Interviewer: What surface does this nanobody cover on its target, the lysozyme inhibitor LprI-like N-terminal domain-containing protein from Agrobacterium bohemicum?

Target: MMILALVCPAGAANAQGVCGDAANQRAINECYGTLYKQADSQLQATYDSLRKKLTPEAATRLRDAQRAWVAYKENWCALQSSTVENGSMYPSVLAQCLTQLTNEQLERLTYQNTCVEDVDCWPKR

Starting nanobody: DVQLVESGGGLVQPGGSLRLSCAASESIGRNYVMAWYRQGPGEQRELVAVIFSSGRARYADSVKGRFTISRDNAKNMVYLLMSNLRPEDTAVYYCNRYEADPWGQGTQVTVSS

Predicted complex (target, then binder):
Amino acid sequence: MMILALVCPAGAANAQGVCGDAANQRAINECYGTLYKQADSQLQATYDSLRKKLTPEAATRLRDAQRAWVAYKENWCALQSSTVENGSMYPSVLAQCLTQLTNEQLERLTYQNTCVEDVDCWPKR
Amino acid sequence: DVQLVESGGGLVQPGGSLRLSCAASESIGRNYVMAWYRQGPGEQRELVAVIFSSGRARYADSVKGRFTISRDNAKNMVYLLMSNLRPEDTAVYYCNRYEADPWGQGTQVTVSS
């Protein structure tokens, strides 16, 4: 007997979200997966650009911090998605968590990439 | 490949206003950090404004208080509202994902009395 599928609008957390026009759970999963890949790709590009601008010491500190942040992101989102781990929603719940953390990190790195003569600017070459 | 099409440029008098638009060919603008750049005659391209996926923005010092960057993720659009325009704002304006290639054709803004 098929489990009664959730009949709420796509994306149980937010039907009007970024993937609000998706037709079913598979489409929701693909939509959020794509958004994560886009955020991740831009973070990688921004990290690479910033690392080249930083002094060698700051670039080393950034690399170490980014490695720790990746480990944090993976473990945190595994925990956050654990309640649906074996369900059809899992890929979208995981991707949304990963995207949120990735966009937060992207903002931090982009701020530093554009930072000029502020007390918060990291040392640059 | 993502294509970005800038529009809304034109000739305006000093003190005037324009709104530039940037349309992306795909939904990639929804979560990207997006930016407006400009390039004046014989000058290097310079960053004008950045908008994050959160909607938070940053601006070059030369345009703070006069320009506003915004986005409409449902329409996959980014905008630059330019107010109190000055002759030194004359340039070709480009929209792109922050620090990405390639560039579109841009849209010309000319501020002349």

Designer: A mostly helical face, with Gln38 and Gln42 on one stretch and Glu107, Thr110 and Thr114 on another. All structures and binding effects here are computed, not measured. Numbering is sequential, not an antibody scheme. Edited residues are the binder's, and their partners are the target's.

Interviewer: What does Arg30Ile + Arg58Thr + Glu99Ser do?

Designer: Arg30 rests on Val18, Arg58 meets Tyr111 and hydrogen-bonds to Thr114, and Glu99 bonds to Ser49 and Asn113. The design ranks lower, with no reliable pose. Lost polar contacts may be responsible.

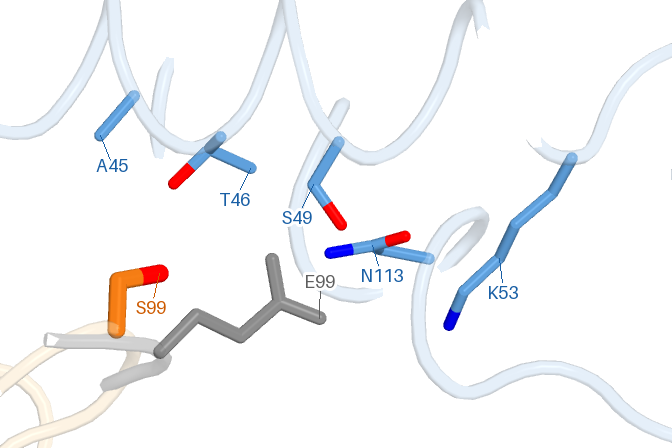
Glu99Ser near target Ser49 and Asn113, with the old side chain gray, the new one orange and target residues blue. The close-ups each come from a single predicted structure, whose polar contacts are dashed; a bond that most other predictions lack is treated as absent in the text.

Interviewer: And Phe52Met + Ala57Thr + Glu99Leu?

Designer: In CDR2, Phe52 lies against Glu107 and Thr110, while Ala57 has no steady partner; Glu99 bonds as before. This is predicted to improve binding greatly and becomes the reference. Met52 keeps both partners, Thr57 finds none, and Leu99 settles against Ala45 and Thr46. Binder Asn31, Tyr32 and Tyr98 gain hydrogen bonds, suggesting better seating overall.

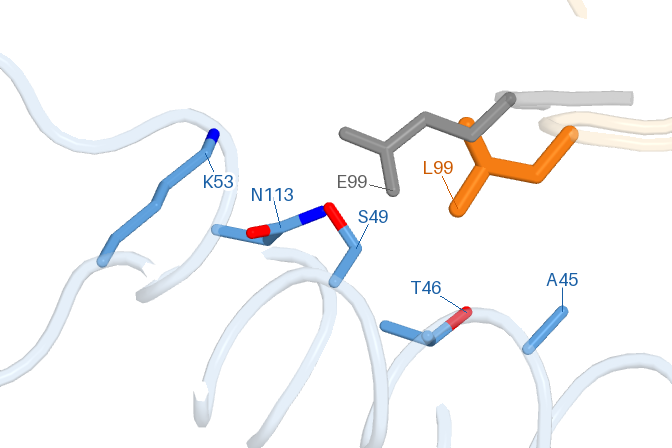
Glu99Leu near target Ala45, Thr46 and Ser49.

Interviewer: How about Ser27Tyr + Ser54Thr?

Designer: Ser27 grazes Val18 and Leu35, and Ser54 bonds to Glu107. The pair ranks lower. Tyr27 adds packing and Thr54 keeps the bond, but binder Asn31 loses its bond to Asn103, perhaps outweighing the gain.

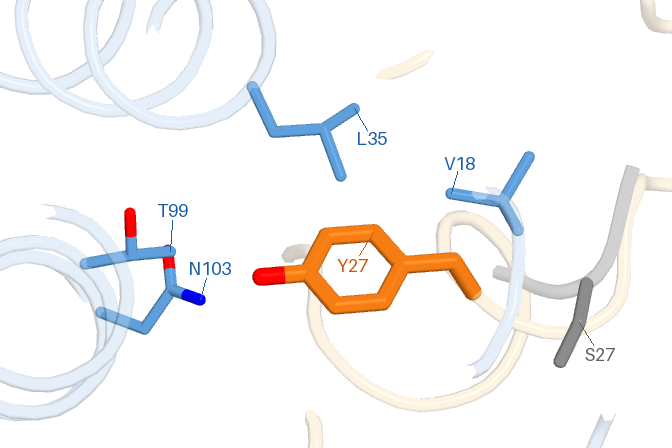
Ser27Tyr near target Val18 and Leu35, with the old binder laid onto the new pose.

Interviewer: What of Ala100Leu, in CDR3?

Designer: Ala100 makes no lasting contact. The edit is predicted to improve binding and joins the reference. Leucine reaches Gln42, probably covering surface that alanine is too short to touch.

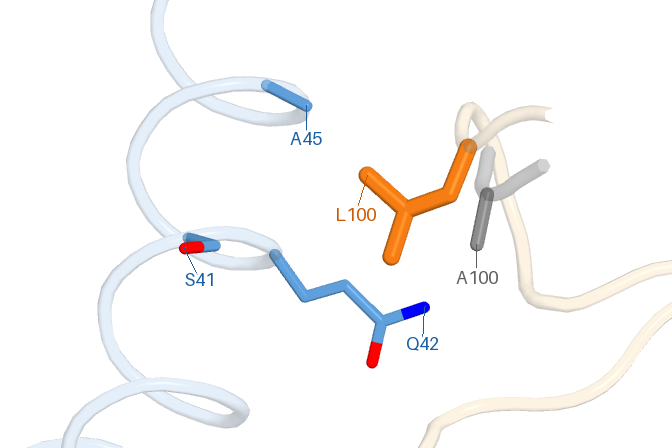
Ala100Leu near target Gln42 and Ala45.

Interviewer: Suppose Leu99Glu restores the glutamate?

Designer: Leu99 sits against Ala45 and Thr46. The rank is essentially unchanged, so leucine stays. Glutamate keeps that packing and bonds again to Ser49 and Asn113. Either chemistry seems to suit, hinting that the earlier large gain owes more to Met52 or Thr57.

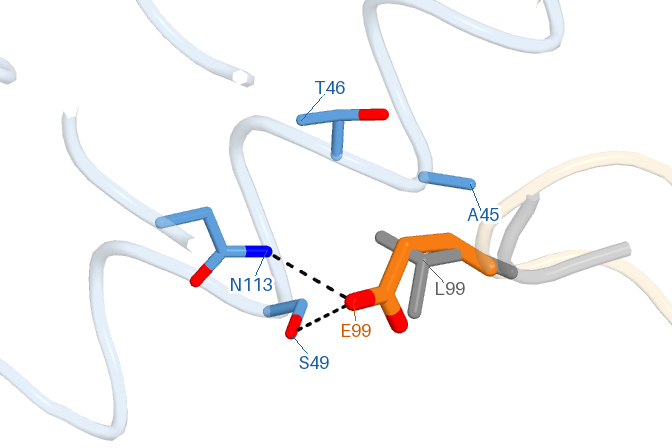
Leu99Glu near target Ser49 and Asn113.

Interviewer: What happens with Tyr98Leu?

Designer: Tyr98, in CDR3, lies on Thr110 and bonds to Asn113, while its backbone bonds to Gln42. The edit is predicted to impair binding severely. No dependable pose emerges; leucine probably cannot replace the ring's broad, flat surface.

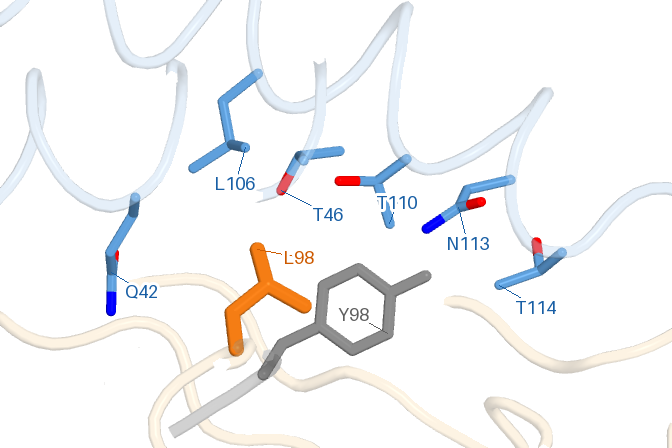
Tyr98Leu near target Gln42, Thr110 and Asn113.

Interviewer: And Arg30Ser + Arg58Tyr + Tyr98Phe?

Designer: Arg30 only brushes Val18, Arg58 holds Tyr111 and Thr114, and Tyr98 is as described. This design ranks lower. Ser30 has no steady partner, Phe98 lies against Thr110 and Asn113, and Tyr58 keeps Tyr111 but drops the hydrogen bonds to Thr114, a plausible cost.

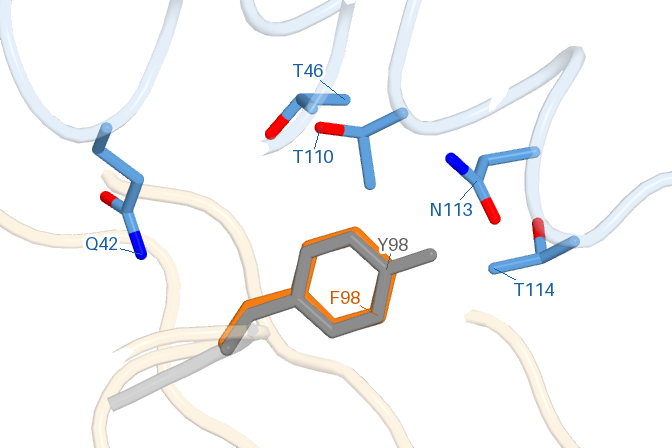
Tyr98Phe near target Thr110 and Asn113.

Interviewer: What about Asn31Glu + Arg56Gly + Tyr98Trp?

Designer: Asn31 bonds to Asn103, Arg56 forms a salt bridge with Glu107, and Tyr98 spans Gln42, Thr110 and Asn113. The rank falls far lower. Trp98 adds contacts, including bonds to Thr46 and Thr110, but Glu31 merely skims the target and Gly56 loses the bridge. Those losses may dominate, so tryptophan itself remains unjudged.

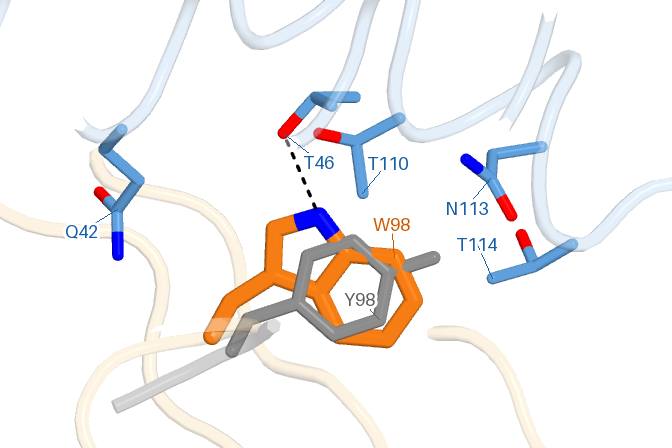
Tyr98Trp near target Thr46, Thr110 and Thr114.

Interviewer: Then Ser53Thr + Arg56Tyr + Tyr98Leu?

Designer: Ser53 lightly touches Asn103, Arg56 pairs with Glu107, and Tyr98 covers Thr110. Together they are predicted to impair binding sharply, leaving the pose uncertain. Leu98 does that alone, so we learn little about the others.

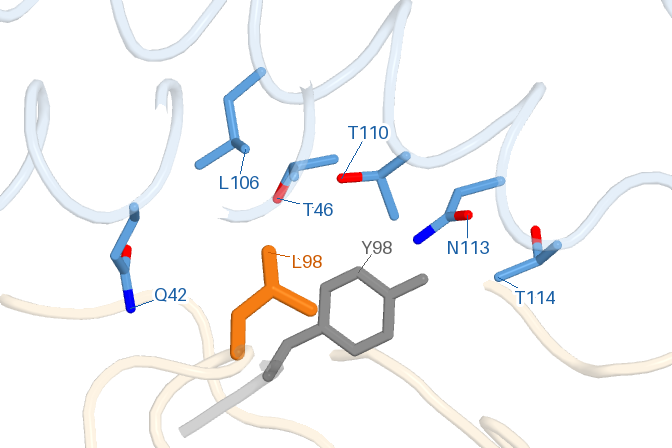
Tyr98Leu near target Leu106, Thr110 and Asn113.

Interviewer: How does Arg30Ser + Tyr98Phe fare?

Designer: Arg30 is at the fringe of Val18, and Tyr98 bonds to Asn113. The design ranks higher and becomes the reference. Ser30 makes no steady contact, while Phe98 lies across Thr110, Asn113 and Thr114, so the hydroxyl seems dispensable. This also isolates Arg58Tyr as the liability in the earlier triple containing this pair.

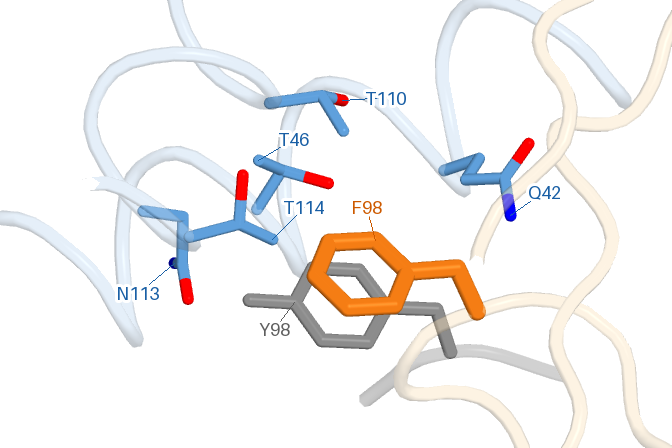
Tyr98Phe near target Thr110, Asn113 and Thr114.

Interviewer: And Tyr32Gly + Phe98Asp + Leu99Ile?

Designer: Tyr32 leans on Gln38 and Gln42, Phe98 covers Thr110 and its neighbors, and Leu99 meets Ala45, Thr46 and Ser49. This ranks far lower and cannot be placed reliably. Removing both rings probably strips away central packing.

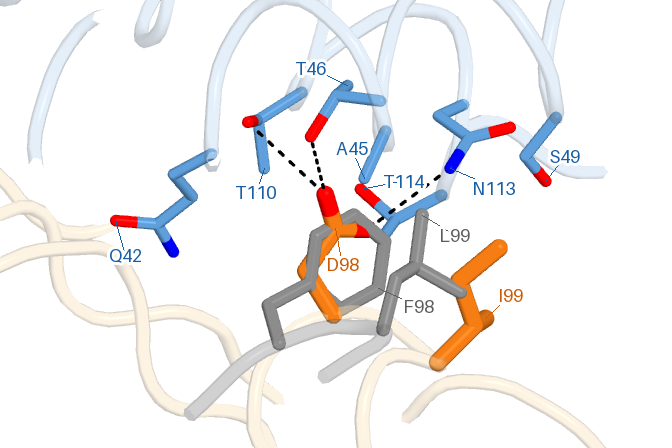
Phe98Asp + Leu99Ile near target Ala45, Thr46 and Thr110.

Interviewer: What comes of Ser27Met + Asn31His, in CDR1?

Designer: Ser27 has no regular partner; Asn31 touches Leu35 and bonds to its backbone and to Asn103. Predicted binding is about the same, so the reference stands. Both new residues rest against Leu35, perhaps offsetting the lost bonds.

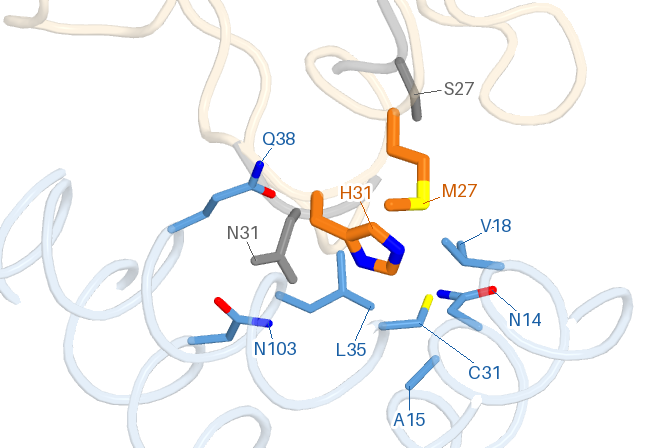
Ser27Met + Asn31His near target Leu35 and Asn103.

Interviewer: What about Tyr32Phe + Val33Thr + Phe98Tyr?

Designer: Tyr32 contacts Gln38 and Gln42, Val33 meets Gln42 and Leu106, and Phe98 lies over Thr110, Asn113 and Thr114. The combination is predicted to improve binding and is carried forward. Phe32 nestles among Leu35, Gln38, Ala39 and Gln42, its backbone bonding to Asn103. Thr33 bonds to Thr110, and Tyr98 to Asn113. Binder Arg56 trades its salt bridge for contact with Tyr111. A snugger CDR1 is a likely reason, though no edit is isolated.

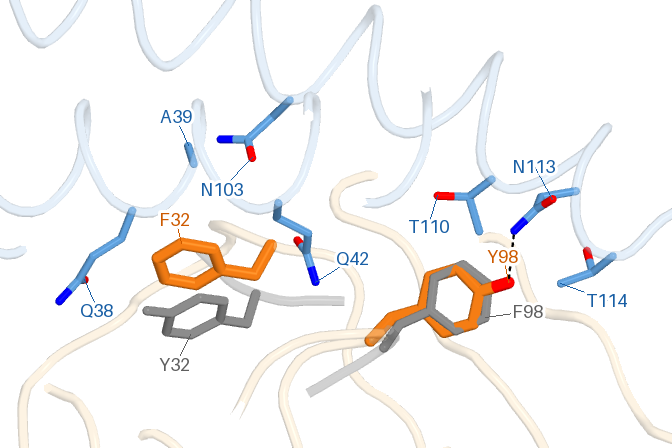
Tyr32Phe + Phe98Tyr near target Gln38, Ala39, Thr110 and Asn113.

Interviewer: And Phe32Tyr + Ser54Asn?

Designer: Phe32 occupies that patch around Ala39, and Ser54 bonds to Glu107 through side chain and backbone. The design ranks much lower. Tyr32 retains only Gln38, Asn54 loses the backbone bond, and binder Asn31 and Thr33 lose their bonds to Asn103 and Thr110. The added hydroxyl may not fit the snugger arrangement, though Asn54 could contribute.

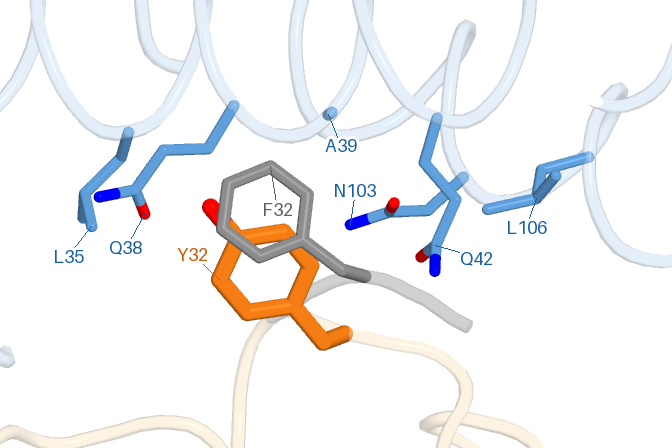
Phe32Tyr near target Leu35, Gln38 and Ala39.

Interviewer: How about Phe32Tyr + Thr33Val + Leu99Asp?

Designer: Phe32 fills the same patch, Thr33 bonds to Gln42 and Thr110, and Leu99 touches Ala45 and Thr46. These are predicted to impair binding heavily, with no trustworthy pose. Tyr32 and Val33 appear in earlier references, which casts suspicion on aspartate, perhaps too short to bond as glutamate does.

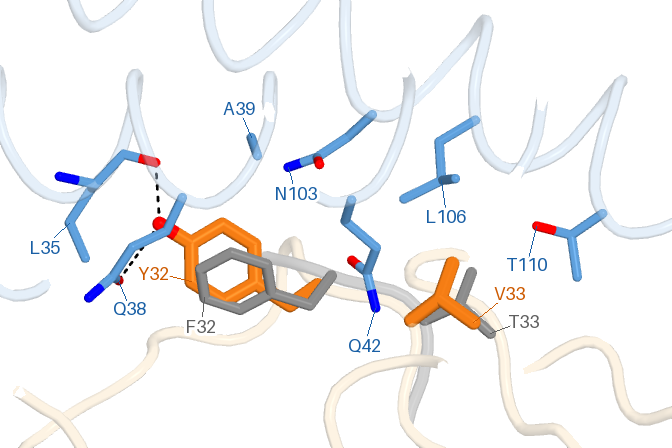
Phe32Tyr + Thr33Val near target Gln38, Gln42 and Thr110.

Interviewer: What does Val50Gln do?

Designer: Val50, in CDR2, scarcely reaches Thr110. The edit ranks far lower, and the pose is unresolved. That faint contact doesn't explain it; a longer, polar side chain may crowd the interface or disturb the binder itself.

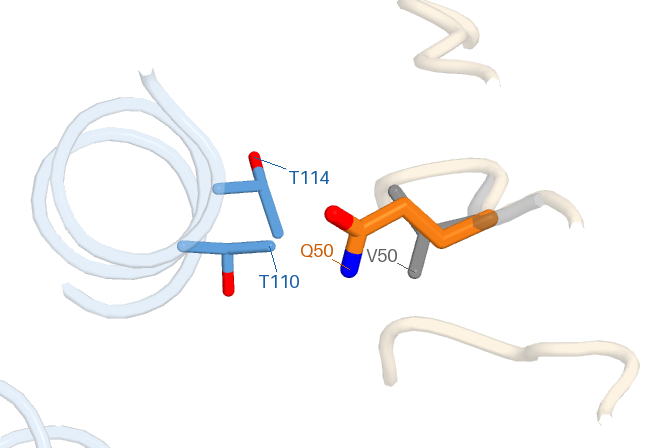
Val50Gln near target Thr110 and Thr114, with the variant laid onto the earlier design's pose.

Interviewer: And Arg58Tyr + Leu100Pro?

Designer: Arg58 rests on Tyr111 and bonds to Thr114, and Leu100 covers Gln42. The pair is predicted to impair binding greatly and yields no convincing pose. Tyr58 is already a liability, and proline may distort CDR3.

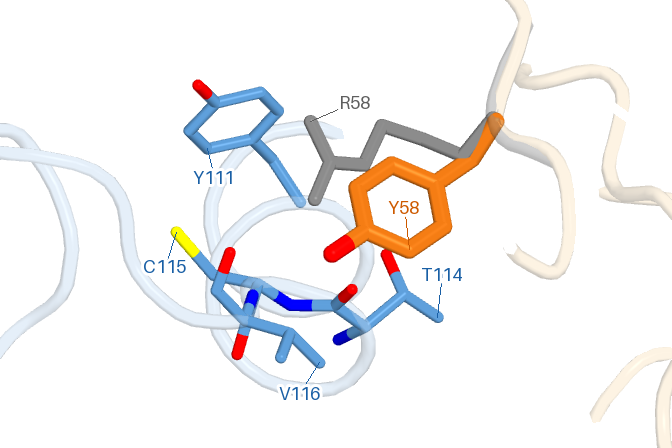
Arg58Tyr near target Tyr111 and Thr114, with the variant laid onto the earlier design's pose.

Interviewer: What about Asn31Trp + Arg58Phe?

Designer: Asn31 bonds to Asn103, and Arg58 grips Tyr111 and Thr114. This ranks far lower, without a settled placement. Phenylalanine cannot supply arginine's hydrogen bonds, and tryptophan may be too bulky.

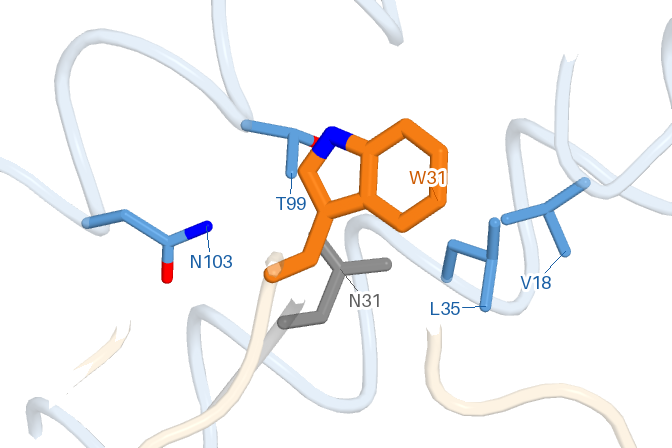
Asn31Trp near target Leu35 and Asn103.

Interviewer: Which design is best overall?

Designer: The one carrying Arg30Ser + Tyr32Phe + Val33Thr + Phe52Met + Ala57Thr + Glu99Leu + Ala100Leu. It ranks far higher than the start, with a confidently predicted interface.

Its sequence: DVQLVESGGGLVQPGGSLRLSCAASESIGSNFTMAWYRQGPGEQRELVAVIMSSGRTRYADSVKGRFTISRDNAKNMVYLLMSNLRPEDTAVYYCNRYLLDPWGQGTQVTVSS

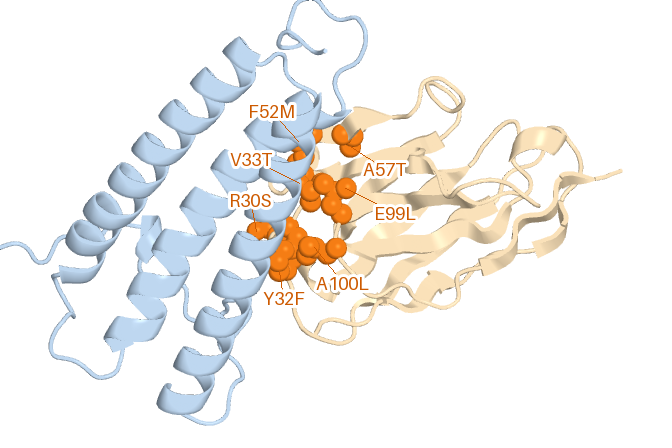
The whole final complex, target pale blue and binder pale orange, with side chains that differ from the start as orange spheres.

Interviewer: So what does this target want from a binder?

Designer: The predictions favor an aromatic ring, tyrosine or phenylalanine, at binder position 98 over target Thr110; Arg58 bonding to target Thr114; and Leu100 against target Gln42. As groups, they favor binder Phe32 and Thr33 between the helical stretches, and Met52 with Thr57, keeping Ser54 beside target Glu107. Binder position 99 accepts leucine or glutamate, and 31 seems to accept asparagine or histidine.

They disfavor leucine at binder position 98, glutamine at 50 and aromatic replacements at 58. Aspartate at 99 and proline at 100 are suspect, though seen only alongside other edits. Added contacts appear to help little when the hydrogen bonds around them are lost.